Scientist: The target is the Veg protein from Clostridium, or possibly one domain of it: MEKNATIASIKKYLEGHIGEKVTLKANGGRKKIFVDSGVLEGVYPSIFVVRLETGAQRTVTYSYSDILTKTVQLYFGG

The starting binder is an antibody Fv, numbered sequentially along each chain: VH: QVQLVESGGGVVQPGRSLRLSCAASGFTFSDYHMHWVRQAPGKGLEWVALIHDDSDITYYADSVKGRFTISRDNSKNTVYLQVNTLRAEDTALYYCARDKAYEGGVHSNNLAYWGQGTLVTVSS VL: QSVLTQPPSVSAAPGQMVTISCSGSSSNIGRYYVSWYQHLPGTAPKLLIYDNNKRPSGIPDRFSGSKSGTSVTLGITGLQTGDEADYYCGTPERAFSPYVFGGGTKLTVL

Backbone model:
């Protein structure tokens, strides 16, 4: 059985991917799915930050529990 | 310990249908996107379909779009491929594959685990 | 007709080195991470390289990957007869889908 994710394991994994391209899939509520691409800009004690490719270099911020609950899912690809 | 076991293949006439199944074990199935990949005799690997972990998004190769349907039942740890209106060119060994999700909702778009495949032969 | 182009075959003697190329476009290899798969006859495909140049546990370091622009290369050194297989590159064409494979390269160890 593969190990379960924790906030600590997610944070550690993301720390190794700062500066990498990532795709976000986020649940926007009411069955809406938001998909966007960006760069993992920073990993902080309670949150991480993604700089989006589209628009005026907008950033979005999520907690690590957002990954645990799959409110946001990340895909590292390049 | 990760296992994927495909079933449901067989010999069928053109225009008929089959339902392929892939039983998963050794991991938290509901955390992972699942793929079908096929290989026709003497040919290379061809990606067929993808379903996201909660079934909210599916994708298909153009060659099967409109004829094949991917689905999953997370309570049974099983992914399915309904293959309809079969043609001779659909003859292939069909593999189930899991992506490499690393930390819960973090995915890396690669096919780390594969089953042994189930053979579909479309013959008149 | 794969969107990713690989040579159909390569060959080298045991102990030698070979490279296998995979050429794509800005919409796939130029944007997304590439994986390499080894397919031995009678077995399931096996992930050999992921994220352009990383090896899964159990893959020896004589296998390597690299990326330049819209092309990637698999390198295999110290060739063994057991390396005789088909090799495929793979990558998304856009986020989440569709995934695409190269046409495959048959490696023959002489």
């Amino acid at each position: 059985m593969e190990k379960n994710a924790t906030i600590a394991s997610i944070k550690k994994y993301l720390e190794g991917h700062i500066g990498e391209k990532v795709t976000l899939k986020a649940n926007g509520g009411r069955k809406k799915i938001f998909v966007d691409s960006g760069v993992l800009e920073g990993v902080y004690p309670s949150i991480f930050v993604v700089r989006l490719e589209t628009g005026a270099q907008r950033t979005v911020t999520y907690s690590y529990s957002d990954i645990l609950t799959k409110t946001v899912q990340l895909y590292f690809g390049g | 310990q990760v296992q994927l076991v495909e079933s449901g293949g067989g010999v069928v006439q053109p225009g008929r249908s089959l339902r392929l199944s892939c039983a998963a074990s050794g991991f938290t199935f509901s955390d992972y996107h699942m793929h079908w990949v096929r290989q026709a005799p003497g040919k290379g690997l061809e990606w067929v379909a993808l379903i996201h972990d909660d079934s909210d998004i599916t994708y298909y190769a153009d060659s099967v779009k409109g004829r094949f349907t991917i689905s999953r039942d997370n309570s049974k740890n099983t992914v399915y491929l309904q293959v309809n209106t079969l043609r001779a060119e659909d003859t292939a060994l069909y593999y189930c594959a899991r992506d490499k999700a690393y930390e819960g909702g973090v995915h890396s778009n690669n096919l780390a685990y594969w089953g042994q495949g189930t053979l579909v032969t479309v013959s008149s | 007709q794969s969107v990713l182009t690989q040579p159909p075959s390569v060959s080298a003697a045991p102990g030698q080195m070979v490279t296998i190329s995979c050429s794509g476009s800005s919409s796939n290899i130029g944007r997304y991470y590439v994986s390499w798969y080894q397919h031995l006859p009678g077995t399931a495909p096996k992930l050999l390289i992921y994220d352009n140049n990383k090896r899964p546990s159990g893959i020896p370091d004589r296998f390597s990957g690299s990326k330049s622009g819209t092309s990637v290369t698999l390198g295999i050194t110290g060739l063994q007869t057991g390396d005789e297989a088909d090799y495929y590159c793979g990558t998304p064409e856009r986020a989440f889908s569709p995934y695409v494979f190269g046409g495959g390269t048959k490696l023959t160890v002489l």

Where does it sit?

Colleague: Across a strand carrying Q73 to F76, the helical Y13 and I67, and the charged K25 and K70. Every structure and binding outcome here is computed rather than measured.

Scientist: What does VH S108L with VL Y33V/F96V do?

Colleague: It underperforms the start in silico, with no reliable pose. VH S108 had no steady contact, but VL Y33 hydrogen-bonded to target E20 and lay against F76 to G78, while VL F96 covered T23 to K25, V35 and Y75. Valines probably cannot fill either space.

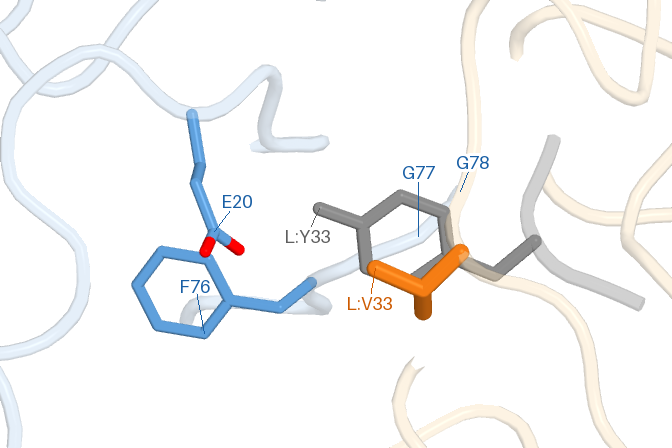
VL Y33V by target E20 and F76 to G78, with the old side chain gray, the new orange and the target blue. Each close-up shows one of several predicted models, with close polar atoms joined by dashes; the discussion ignores those that don't recur across predictions.

Scientist: And VH E103L/H107Y?

Colleague: That is predicted to be neutral, so the start stays. L103 trades a hydrogen bond to target S9 for nonpolar contact around I10 and Y13. Y107 keeps the backbone bonds to target L74 and F76, but its hydrogen bond moves from Q73 to K70.

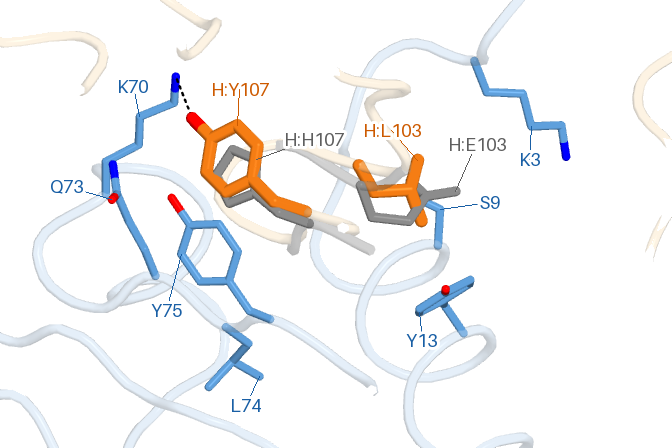
VH E103L/H107Y near target S9, Y13, K70 and Q73.

Scientist: What about VH Y102D with VL R31F?

Colleague: Predicted binding is weaker, and the pose uncertain. The pair removes the ring resting on target Y13 and the arginine that bonded to S37 and paired with E53. Either loss could matter.

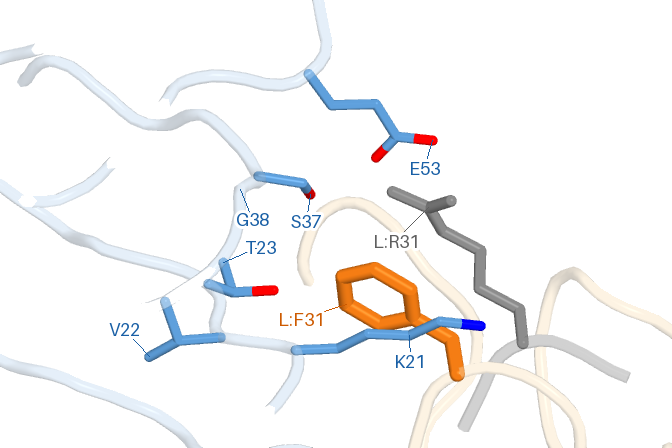
VL R31F near target T23, S37 and E53.

Scientist: VH V106E with VL R31H?

Colleague: It comes out behind in the prediction, again without a dependable pose. V106 sat among target Y13, I67, L74 and F76, where burying a charge is probably costly. Histidine is also unlikely to replace the salt bridge to target E53.

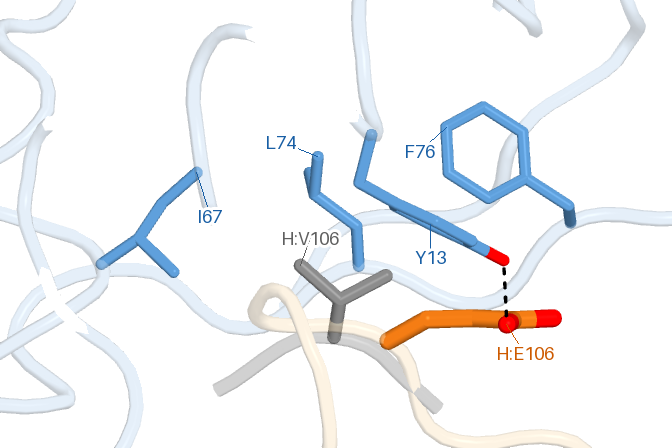
VH V106E among target Y13, I67, L74 and F76.

Scientist: How does VH V106L/H107Y fare?

Colleague: It outperforms the start in silico and becomes the running best. Leucine keeps valine's hydrophobic partners and also reaches target L14. Y107 hydrogen-bonds to target K70 and Q73 while lying against Y75. Since H107Y was also in a neutral pair, fuller packing by leucine is a plausible, unproven explanation.

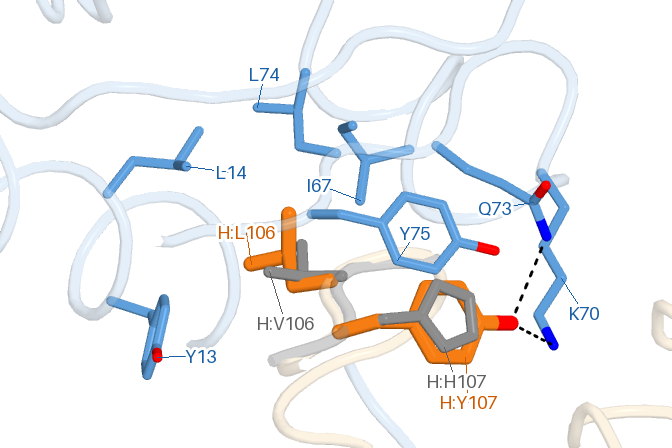
VH V106L/H107Y with target Y13, L14, K70, Q73 and Y75.

Scientist: From there, VH Y102R/N109R?

Colleague: That is predicted to be strongly deleterious, with no trustworthy pose. N109 only grazed target Y75, whereas Y102 rested on Y13. Losing that aromatic contact may hurt, but this step cannot separate the two.

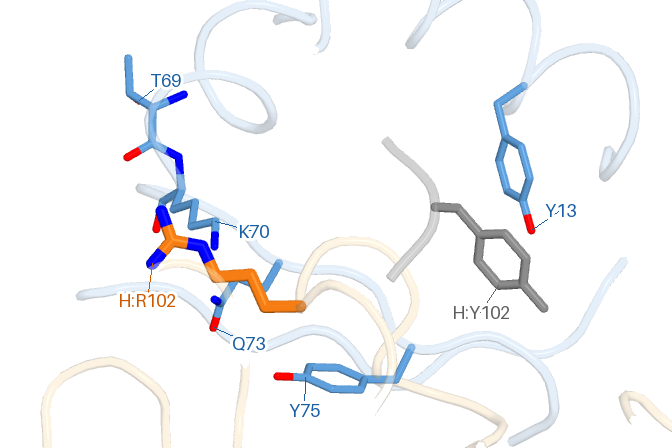
VH Y102R, laid onto the earlier design's pose, near target Y13, K70 and Q73.

Scientist: What happens with VH H52R/I57E/A101Y?

Colleague: These are expected to enhance affinity, and all carry forward. E57 turns a nonpolar contact with target K25 into a salt bridge. Position 52 leaves K25 to hydrogen-bond with Q73 and Y75, and Y101 reaches K3 and Y13, where alanine had no steady contact. Together they apparently outweigh VH D31 losing target K70.

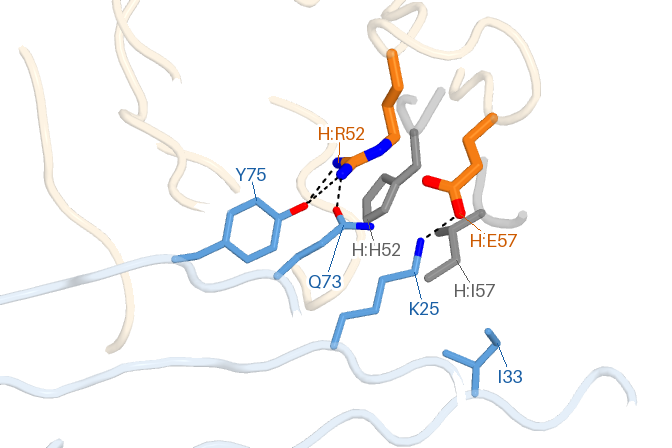
VH H52R/I57E near target K25, Q73 and Y75.

Scientist: And VH E103L with VL R94G?

Colleague: Predicted binding is stronger, making this the running best. Here the glutamate only brushed the target, while leucine settles against A5, S9 and Y13. VL 94 has no steady contact either way. Better packing may explain it, though E103L was in a neutral pair earlier, and glycine could act indirectly.

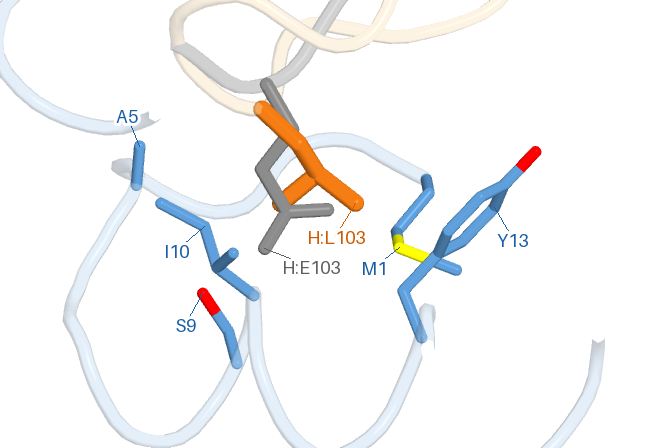
VH E103L against target A5, S9, I10 and Y13.

Scientist: VH L103Y with VL R31F/Y33K?

Colleague: It falls far behind in the prediction. VH Y103 keeps target Y13 but loses A5 and S9. VL K33 forms a salt bridge with E20, yet gives up H17 and F76. VL F31 gains contact along K21 to T23, apparently too little to compensate.

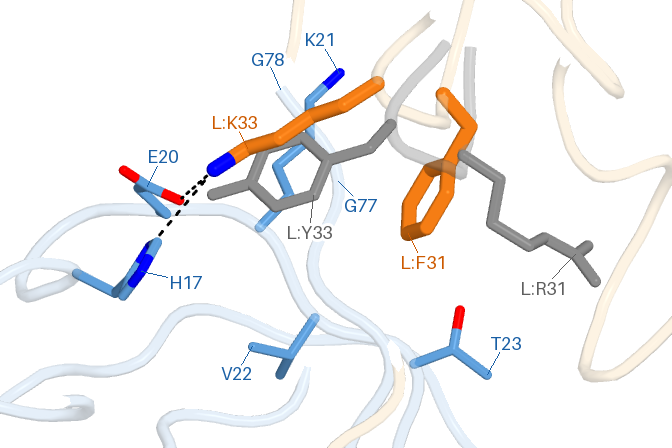
VL R31F/Y33K near target H17, E20 and K21 to T23.

Scientist: What about VH S55G with VL A95K?

Colleague: The predicted effect is neutral, and neither is kept. VH 55 has no steady contact before or after. VL K95 reaches target V35, which alanine did not, while VH R52 loses its bond to Y75.

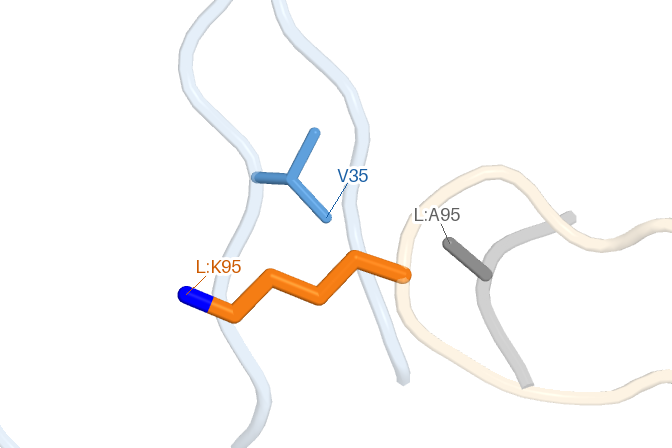
VL A95K beside target V35.

Scientist: VH G105P with VL Y33K?

Colleague: That is expected to reduce affinity sharply, and no convincing pose emerges. G105 made backbone hydrogen bonds with target I67 and L74; proline lacks an amide hydrogen and restricts the loop's shape. Lysine also removes the ring lying on target F76 to G78.

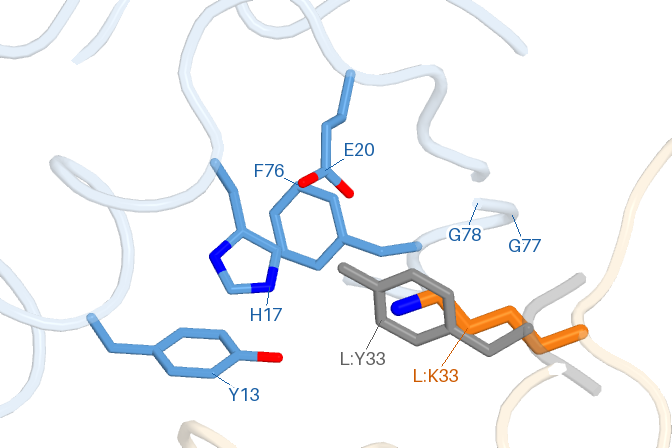
VL Y33K near target H17, E20 and F76 to G78.

Scientist: And VH G105R/Y113R with VL Y33F?

Colleague: It underperforms badly in silico. VH R105 touches target Q73 but loses glycine's backbone bonds, suggesting little room for a side chain. VL F33 keeps the ring contacts but, lacking the hydroxyl, drops the bonds to H17 and E20. VH 113 makes no steady contact either way.

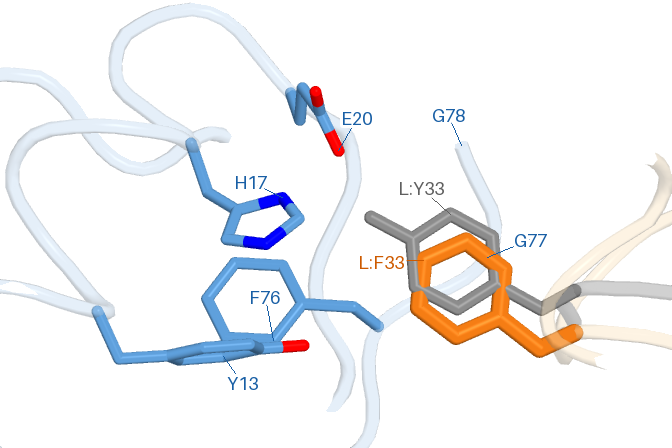
VL Y33F near target H17, E20 and F76 to G78.

Scientist: How about VH K100W/L103M?

Colleague: Predicted binding is about the same, so the running best stands. W100 adds contact with target M1, where lysine had no steady partner. M103 keeps A5 and S9 and exchanges Y13 for I10, plausibly one hydrophobic fit for another.

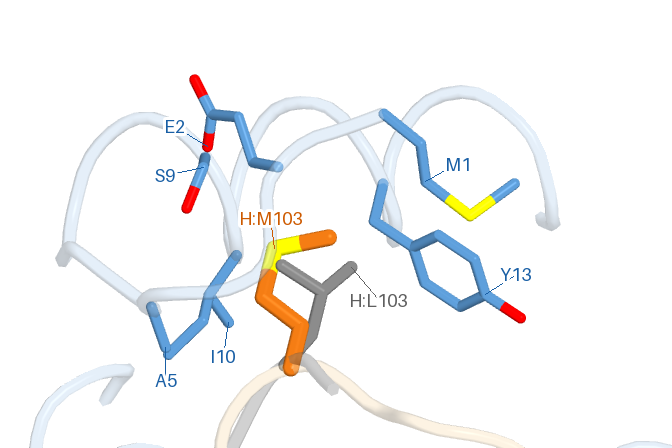
VH L103M near target A5, S9, I10 and Y13.

Scientist: VH L106R with VL F96V?

Colleague: The pair is predicted to be highly deleterious, leaving the pose unresolved. Arginine would put a charge where leucine nestled among target I10, Y13, L14, I67 and L74. Valine removes the ring against K25, V35 and Y75. Both probably cost packing.

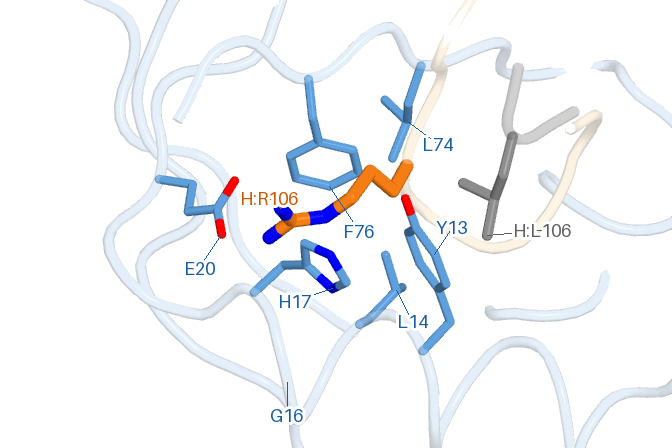
VH L106R, laid onto the earlier design's pose, near target Y13, L14, L74 and F76.

Scientist: And VH N109R with VL A95K?

Colleague: This comes out ahead in the prediction, and both are kept. VH R109 lies against target Y75, as asparagine did. VL K95 now stretches along T23, V35 and D36, and VH D31 regains its salt bridge with K70. Neither mutation helped in its earlier pairing, so the credit cannot be divided.

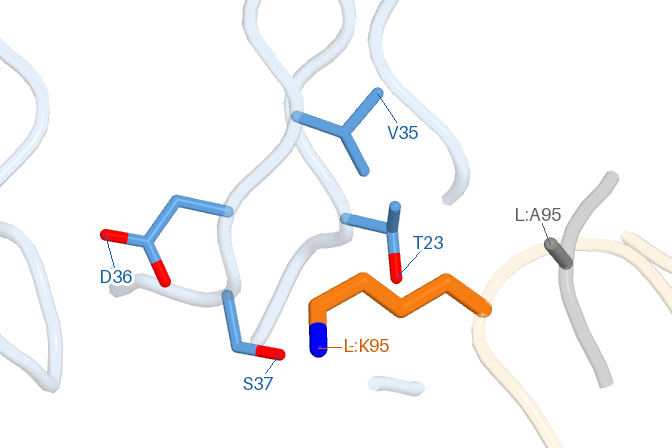
VL A95K along target T23, V35 and D36.

Scientist: Which design is best overall?

Colleague: That one, carrying VH H52R/I57E/A101Y/E103L/V106L/H107Y/N109R and VL R94G/A95K. Its predicted binding is far stronger than the start's, with a confidently modelled interface: VH: QVQLVESGGGVVQPGRSLRLSCAASGFTFSDYHMHWVRQAPGKGLEWVALIRDDSDETYYADSVKGRFTISRDNSKNTVYLQVNTLRAEDTALYYCARDKYYLGGLYSRNLAYWGQGTLVTVSS VL: QSVLTQPPSVSAAPGQMVTISCSGSSSNIGRYYVSWYQHLPGTAPKLLIYDNNKRPSGIPDRFSGSKSGTSVTLGITGLQTGDEADYYCGTPEGKFSPYVFGGGTKLTVL

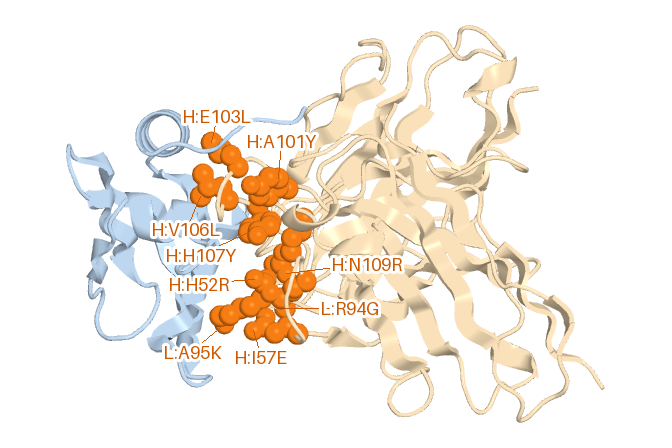
The final complex, target pale blue and binder pale orange, with side chains that differ from the start as orange spheres.

Scientist: So what does this target want?

Colleague: The predictions favor a VH loop bonded backbone to backbone with target L74 and F76, through glycine at 105 and tyrosine at 107. Around Y13 they favor hydrophobic side chains: leucine at VH 106, leucine or perhaps methionine at 103, and tyrosine at 102.

At the polar edge, they favor acidic VH 31, 53 and 57 facing target K70 and K25, and arginine at VH 52 reaching Q73 and Y75. In VL, they favor tyrosine at 33 for E20 and F76, phenylalanine at 96 for V35 and Y75, arginine at 31 for E53, and possibly lysine at 95.

Because mutations always came in groups, the warnings are inferences: avoid charge at VH 102 or 106, replacing VH G105, shrinking VL F96, or stripping VL Y33 of its ring or hydroxyl.